Designing an antibody Fv against the sporulation protein YabP

A phenylalanine at the end of a strand, with acidic residues a short way to either side, marks this site on YabP, a sporulation protein from Clostridia. Every structure and every change in binding described here came from computation, with nothing measured.

The target sequence was: MPAKEPEPKKIVKDVPHTVVMQNRERMTITGVNDVESFNEEIISVSTSVGYVIVKGTGLHINKLSLDDGELMVEGYIDGLNYTDKIDSHGKTSGFLGKMFK

The starting antibody Fv was: VH: QVQLVQSGSELKKPGASVKVSCKASGYISEYTTINWVRQAPGQGLEWMGWIYVDTGKPTYAQGFTGRFVFSLDTSVSTAYLQISSLKAEDTAVYYCARKELFNPETGKPTMGMDVWGQGTTVTVSS VL: DIQMTQSPSTLSASVGDRVTITCRASQSVLTFLAWYQQKPGKAPKLLIYKAKRLQSGVPSRFSGSGSGTEFTLTISSLQPDDFATYYCQQLSSSPLTFGQGTKLEIK

Modelled complex:
Amino acid sequence: MPAKEPEPKKIVKDVPHTVVMQNRERMTITGVNDVESFNEEIISVSTSVGYVIVKGTGLHINKLSLDDGELMVEGYIDGLNYTDKIDSHGKTSGFLGKMFK
Amino acid sequence: QVQLVQSGSELKKPGASVKVSCKASGYISEYTTINWVRQAPGQGLEWMGWIYVDTGKPTYAQGFTGRFVFSLDTSVSTAYLQISSLKAEDTAVYYCARKELFNPETGKPTMGMDVWGQGTTVTVSS
Amino acid sequence: DIQMTQSPSTLSASVGDRVTITCRASQSVLTFLAWYQQKPGKAPKLLIYKAKRLQSGVPSRFSGSGSGTEFTLTISSLQPDDFATYYCQQLSSSPLTFGQGTKLEIK
Repeated sequence: MPAKEPEPKKIVKDVPHTVVMQNRERMTITGVNDVESFNEEIISVSTSVGYVIVKGTGLHINKLSLDDGELMVEGYIDGLNYTDKIDSHGKTSGFLGKMFK
Repeated sequence: QVQLVQSGSELKKPGASVKVSCKASGYISEYTTINWVRQAPGQGLEWMGWIYVDTGKPTYAQGFTGRFVFSLDTSVSTAYLQISSLKAEDTAVYYCARKELFNPETGKPTMGMDVWGQGTTVTVSS
Repeated sequence: DIQMTQSPSTLSASVGDRVTITCRASQSVLTFLAWYQQKPGKAPKLLIYKAKRLQSGVPSRFSGSGSGTEFTLTISSLQPDDFATYYCQQLSSSPLTFGQGTKLEIK
């Protein structure tokens, strides 16, 4: 039987959410429920305090431990934003409207 | 509901150029890439690369860094694939497909190509 | 580049059968794998994303499993509508490579 990587678990009740950045090249995030999506420029993370979007260049996941609720991202980090699933009516459609006029 | 509608089939001679369009209707967020996928006759799917809707920055798979150009015209919500110096081996169906890294309107991030254009057949023959 | 290898290349089965298609990655893609169904003359259709999440509107007889390098798509009770070619795709790192496809033929 091939070895399987751990599946995501939603156990983060006792792990506080923190973000530690080193030299804009490494970011460690705790309180992680799952990594929802990513590419080399954007990583979308579900945390105990909402969705977090990490932006940068050459991003990759160095470590992911869902048992500990911990994620380590490496690359060149431009920033981190908290984005919740709320008030979808009209509030985010402005980006598309701005882009098309 | 998001839809992608592609331009019609093209018949070209070797050495010509073609520009395939992919027009989006519905909401396309800044967290969206438009991906291009090639399928030669009787063959599987081949990822060619993507273009970010927000920035217009393309990324190409290794075999597509020369004669293939991705672009956007955001004023008409359209992505383009241009192929120059066409060769017989460029004969294929070309698909556009969206991939969202996060959708602020629905709150449901996806990691897959969930909306596809209908495909554009490009035939290159002498 | 991450190579994606599907097996089998062709599968013949009867209506009502349980069908399993396997996808192997040359290195870990964690859970970032999608499954697509493509019928002749049509664009691919997303079935499963993030290895095991069912796309909206896809029948519950489809399921996905696996992580890392080994993934499976399962159809629990094959229907006539399931005649198609199935592709896996890794979305862990660029280039976002597809498997070579599995053609499912219904007897």

Numbering runs sequentially along each chain, without an antibody scheme. Binder residues carry VH or VL, and all others belong to the target.

Our phenylalanine is Phe38, and in the starting model VH Leu101, VH Met111 and VL Phe32 gathered around it. VL Lys50 and VL Arg53 paired with Asp34, VH Lys57 paired with Glu41, and VH Phe102 lay against Tyr51, Ile53 and Thr83. Each variant was made from the current lead and compared with it.

We begin with VL S92A, at a CDR-L3 serine that grazed Phe38. Against the target, this form was predicted to perform on a par with the starting design, which stayed the lead. Alanine grazed Phe38 too, suggesting the hydroxyl mattered little, and a new hydrogen bond from the VL Ser94 backbone to Glu40 brought no evident benefit.

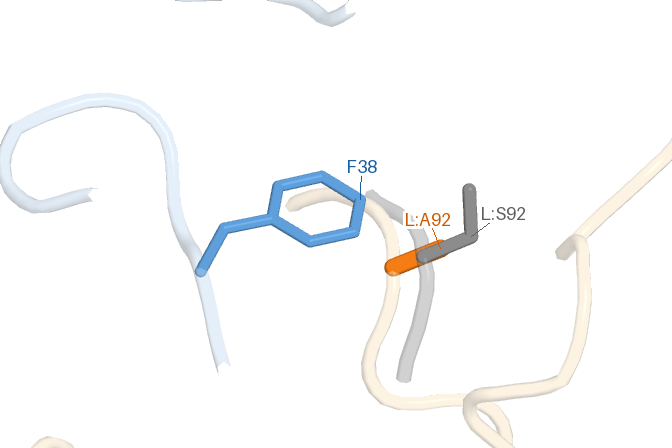
VL S92A is shown beside Phe38, with the old side chain gray, the new one orange and target residues blue. Dashes in these pictures mark polar contacts in a single prediction; the description keeps to bonds found in a majority of the models.

Next came VH Y52M+K99R+G107L. The CDR-H2 tyrosine rested on Ile42, while in CDR-H3 the lysine brushed Phe38 and the glycine backbone hydrogen-bonded to Tyr51. After these mutations, the binder showed a predicted gain in affinity and became the current lead. In a shifted pose, methionine still met Ile42, arginine hydrogen-bonded to the Phe38 backbone, and leucine kept the bond to Tyr51 while adding packing against it. The VL Ser94 backbone also bonded to Glu40. Any of the three mutations might have helped.

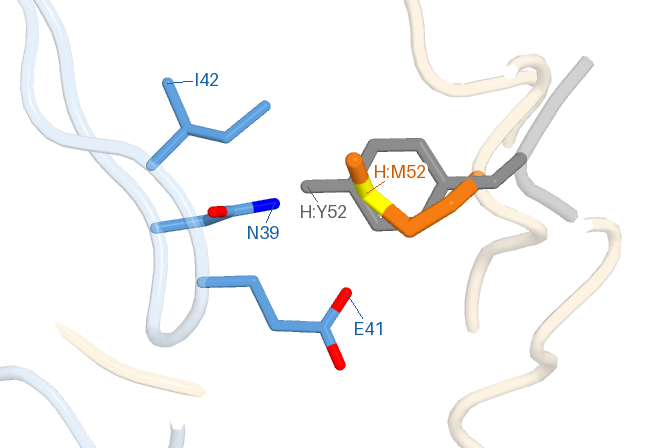
VH Y52M is shown with Asn39, Glu41 and Ile42.

VL S92A was then tried on this background, where the serine still skimmed Phe38. The modelled interface was likely equal to that of the current lead, so the mutation was left behind. The pose moved, but alanine made the same marginal contact.

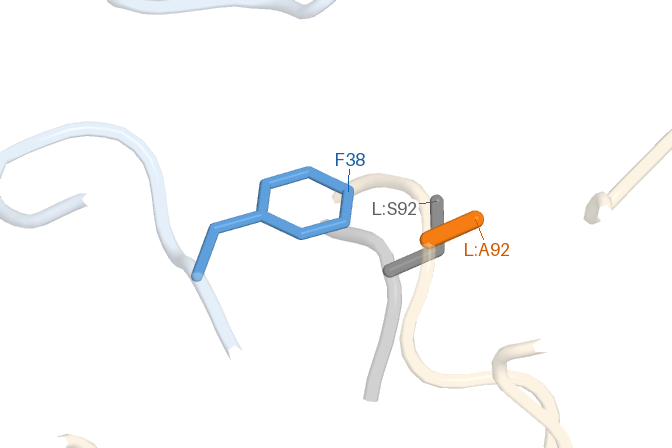
VL S92A appears next to Phe38.

In VH Y27L + VH S29G + VL F32L, the tyrosine had grazed Gly94, the serine had no stable partner, and the phenylalanine had pressed against Val35, Phe38 and Ile61. With the binder carrying all three, its predicted affinity fell sharply. No reliable pose emerged. Shrinking an aromatic side chain on a hydrophobic patch is a plausible cause, though that change was never isolated.

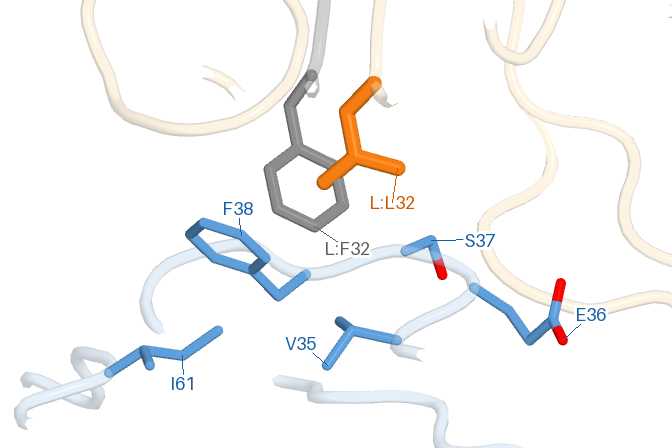
VL F32L is shown with target residues including Val35, Phe38 and Ile61.

VH L101G changed a CDR-H3 leucine that lay against Ser37, Phe38, Asn39 and Ile42, its backbone bonded to Ser44. This variant's modelled grip was far looser than before. Glycine made no lasting contact, the pose shifted, and the VH Lys57 salt bridge to Glu41 was among the losses. The leucine probably anchored the loop.

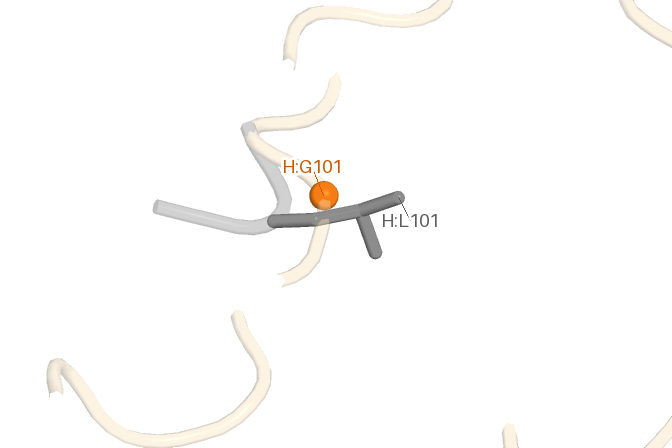
VH L101G is shown with the old binder laid onto the new pose and no target residue near enough to draw.

In VH R99Q + VH T110Y + VL L30V, the arginine had bonded to the Phe38 backbone, the threonine had brushed Ser37, and the leucine had skimmed Ile61 and Leu64. This form was predicted to perform worse than the current lead. Glutamine and valine made no steady contact, tyrosine merely brushed Ser37, and VL Ser94 lost its bond to Glu40. The missing arginine bond may have contributed, but the three effects cannot be separated.

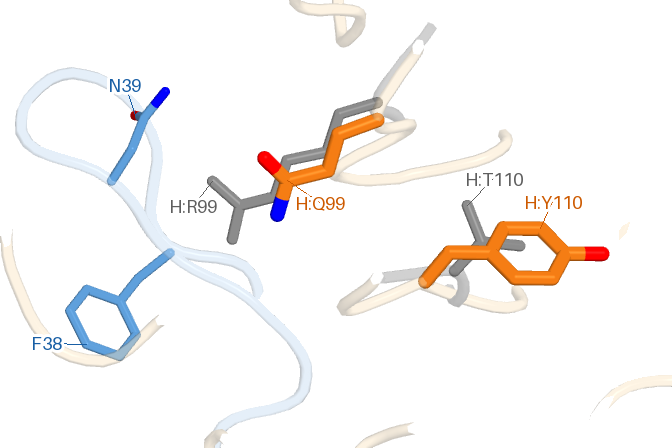
VH R99Q+T110Y is shown with Phe38 and Asn39.

VL K50L replaced a CDR-L2 lysine that formed a salt bridge with Asp34 and a hydrogen bond to the Val35 backbone. Afterward, the binder showed a computed loss in affinity. Leucine only grazed Val35 and Glu36. A hydrocarbon side chain can make neither polar interaction, which probably explains the loss.

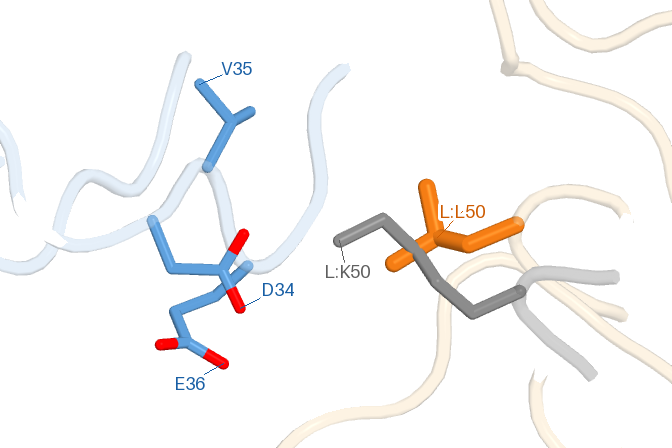
VL K50L appears with Asp34, Val35 and Glu36.

VH E105L + VH G112N + VL L91N altered a glutamate lightly touching Thr92, a glycine with no steady partner, and a leucine lightly touching Phe38. The predicted interface was about as good as that of the current lead, which stayed in place. The new leucine packed against Ile86 and Lys91, and CDR-H1 gained contacts with Lys91 and Gly94, while the asparagines added none. Perhaps contacts on this stretch were worth little, or the mutations offset one another.

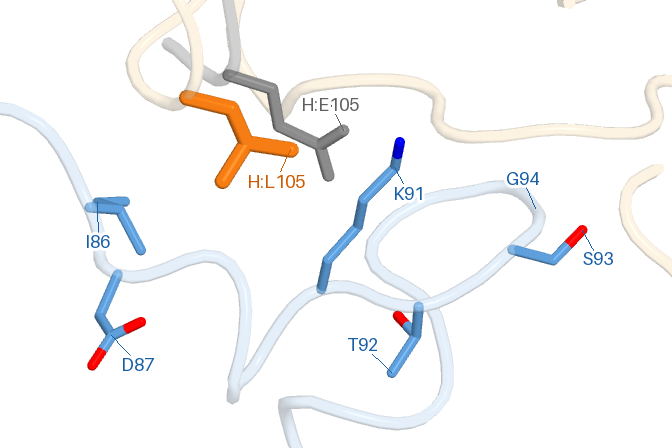
VH E105L is shown with target residues including Ile86, Lys91 and Thr92.

VH L101N returned to the leucine lying against Ser37, Phe38, Asn39 and Ile42. With asparagine there, affinity was expected to fall. The new residue met Asn39 and bonded through its backbone to Ser37, but no longer packed against Phe38 or Ile42. Similar size apparently could not substitute for hydrophobic character.

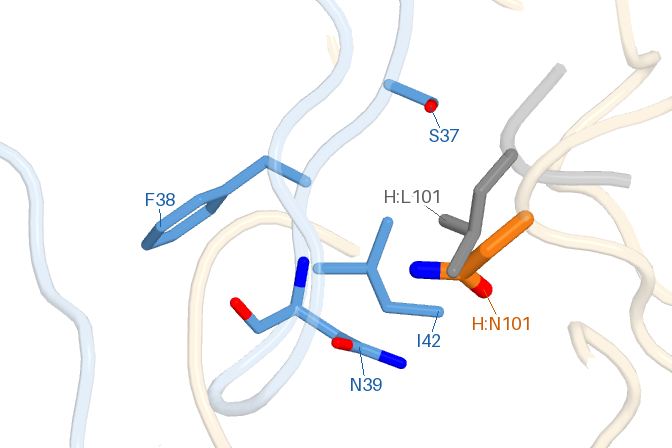
VH L101N is shown among Ser37, Phe38, Asn39 and Ile42.

In VH E30F + VH T33H + VL S94R, the glutamate had grazed Lys55, the threonine had grazed Asn39, and the serine backbone had bonded to Glu40. The variant's predicted grip was much looser than before. It could not be placed on the target with confidence, so contacts offer no explanation, although three larger side chains might have crowded the interface.

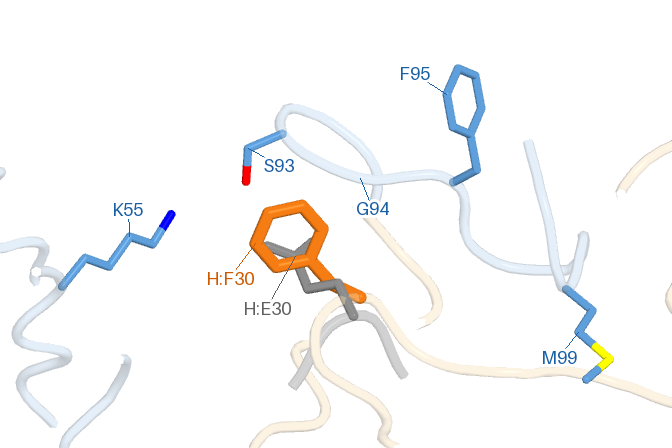
VH E30F appears with target residues including Lys55, Phe95 and Met99.

VL L30R changed the CDR-L1 leucine that just reached Ile61 and Leu64. Against the target, this form was predicted to perform better, and it became the current lead. Arginine packed against Leu64, and VH Glu105 gained contact with Lys91. The longer side chain probably spanned a gap that leucine could not close.

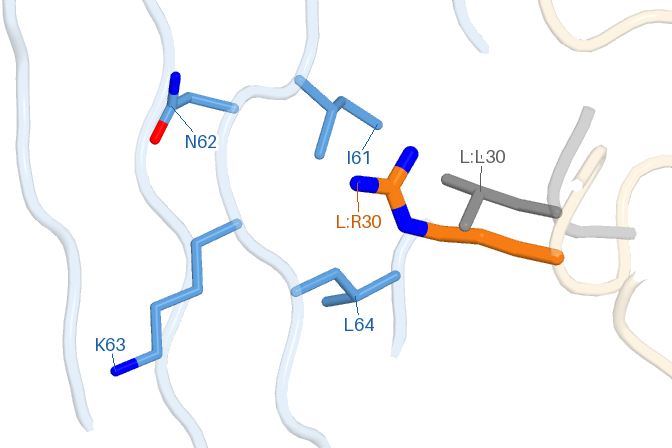
VL L30R is shown with Ile61, Asn62, Lys63 and Leu64.

VH M111L exchanged a CDR-H3 methionine resting on Ser37 and Phe38. After this mutation, the binder showed a large predicted loss in affinity. Leucine retained Ser37 but lost Phe38, and new polar contacts elsewhere did not compensate. The flexible, unbranched methionine seemingly reached where a branched side chain could not.

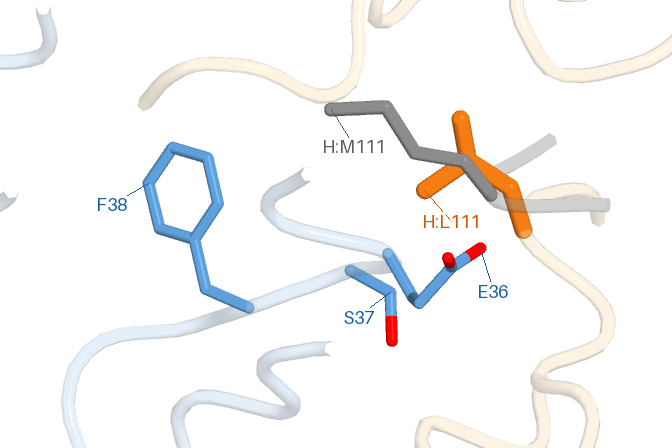
VH M111L appears beside Glu36, Ser37 and Phe38.

VH K108Q replaced a CDR-H3 lysine that brushed Tyr51. The modelled interface was likely worse than that of the current lead. Glutamine had no stable partner, and VL Ser94 lost its hydrogen bond to Glu40. So faint an original contact explains little, though positive charge may have suited this acidic site.

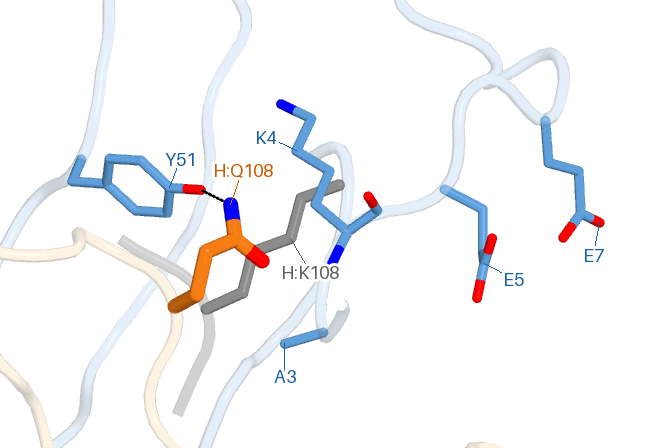
VH K108Q is shown with target residues including Glu5, Glu7 and Tyr51.

VH L101R put arginine in place of the leucine contacting Phe38, Asn39 and Ile42. With this mutation, computed affinity fell steeply, and no dependable pose was found. A long, charged side chain presumably fitted this partly hydrophobic spot poorly, consistent with the losses for glycine and asparagine.

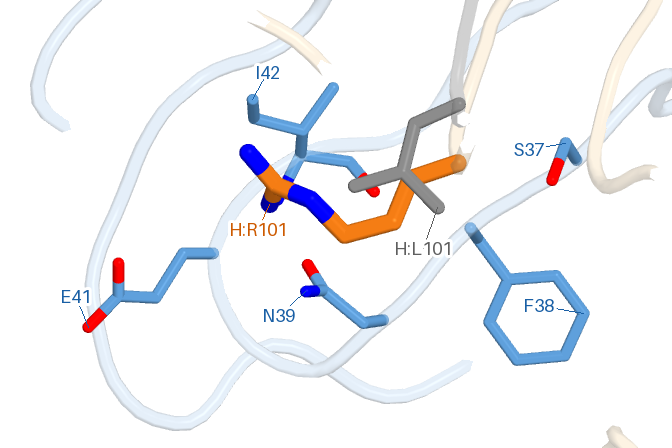
VH L101R is laid onto the earlier design's pose, with Ser37, Phe38, Asn39, Glu41 and Ile42.

VH T33V swapped hydroxyl for methyl on the CDR-H1 threonine that grazed Asn39. The variant's predicted grip was tighter than before, making it the current lead. Valine still only grazed Asn39, but the pose shifted, and VH Lys108 gained a salt bridge to Glu36 and a hydrogen bond to Tyr51. Meanwhile, VH Glu30 lost its salt bridge to Lys55, VL Arg53 its bridge to Glu36, and VL Phe32 its packing against Val35. The benefit may have been indirect, through a reseating of the binder.

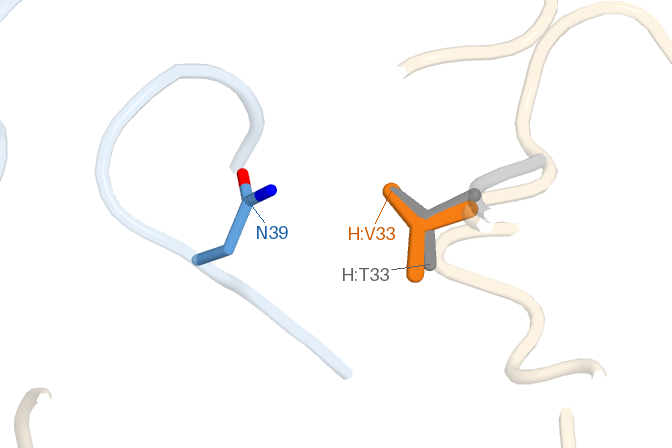
VH T33V is shown beside Asn39.

VH Y27L was then tried alone, at a tyrosine now skimming Phe95, Gly97 and Lys98. This form was predicted to perform on a par with the current lead and was not kept. Leucine made no steady contact, so the ring seemed dispensable. That points toward VH S29G or VL F32L in the earlier triple mutation, although the background had changed.

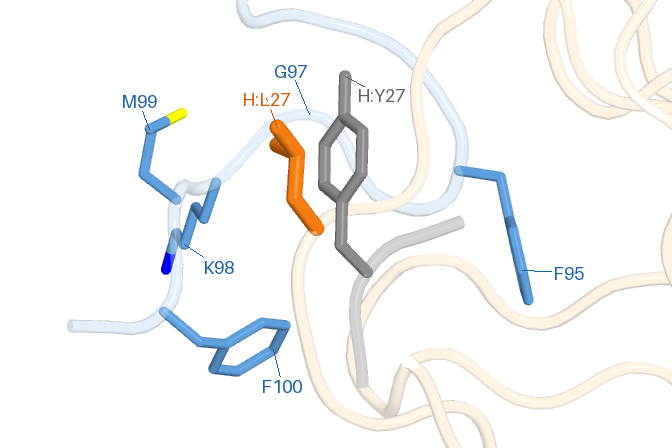
VH Y27L appears with target residues including Phe95, Gly97 and Lys98.

VL S94K replaced the CDR-L3 serine hydrogen-bonded to Glu40. Afterward, the binder showed predicted parity in affinity, and the lead stood. Lysine packed against Glu40 and formed a salt bridge with it, but VH Trp50 lost its own contact with that residue, perhaps an even trade.

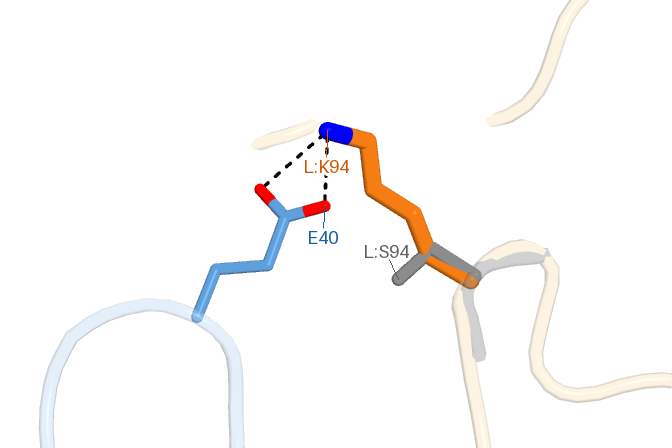
VL S94K is shown with Glu40, the old binder laid onto the new pose.

VH K57R changed the CDR-H2 lysine that lay against Glu41 in a salt bridge. The computed interface was likely equal to that of the current lead, so lysine stayed. Arginine made the same contacts, suggesting that either positive side chain would serve.

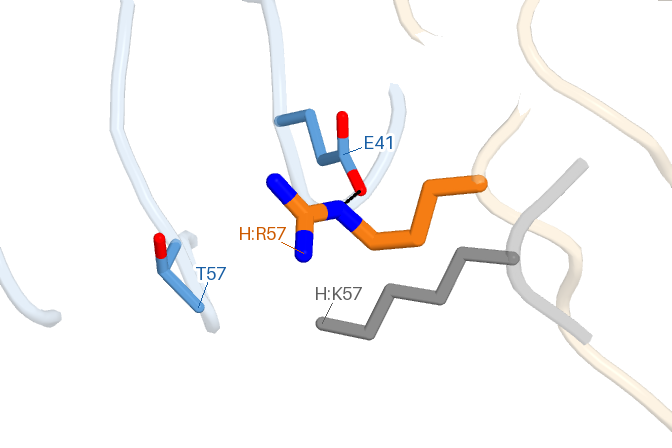
VH K57R appears with Glu41 and Thr57.

The best design overall thus carried VH T33V+Y52M+K99R+G107L together with VL L30R, and it was predicted to bind far better than the starting Fv.

Its sequence was: VH: QVQLVQSGSELKKPGASVKVSCKASGYISEYTVINWVRQAPGQGLEWMGWIMVDTGKPTYAQGFTGRFVFSLDTSVSTAYLQISSLKAEDTAVYYCARRELFNPETLKPTMGMDVWGQGTTVTVSS VL: DIQMTQSPSTLSASVGDRVTITCRASQSVRTFLAWYQQKPGKAPKLLIYKAKRLQSGVPSRFSGSGSGTEFTLTISSLQPDDFATYYCQQLSSSPLTFGQGTKLEIK

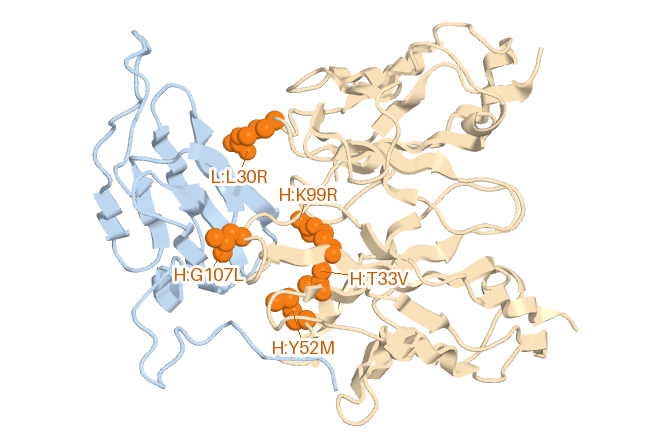
The whole final complex is shown with the target pale blue, the binder pale orange and the side chains that differ from the start as orange spheres.

So what did this target want from a binder? The predictions favored closely fitted hydrophobic side chains around Phe38: leucine at VH 101, methionine at VH 111 and, less certainly, phenylalanine at VL 32. Around that core they favored positive charge, with VL Lys50 facing Asp34, VH Lys108 facing Glu36, and either lysine or arginine at VH 57 facing Glu41. They also preferred valine at VH 33 and arginine at VL 30, which in the final model met Leu64 and the Asn62 backbone. VH Met52, VH Arg99 and VH Leu107 were supported only as a group.

The predictions argued against making VH 101 tiny, polar or charged, against even the conservative change to leucine at VH 111, and against neutralizing VL Lys50 or VH Lys108. Extra contacts around Lys91 and Gly94, like a new salt bridge to Glu40, brought no predicted gain.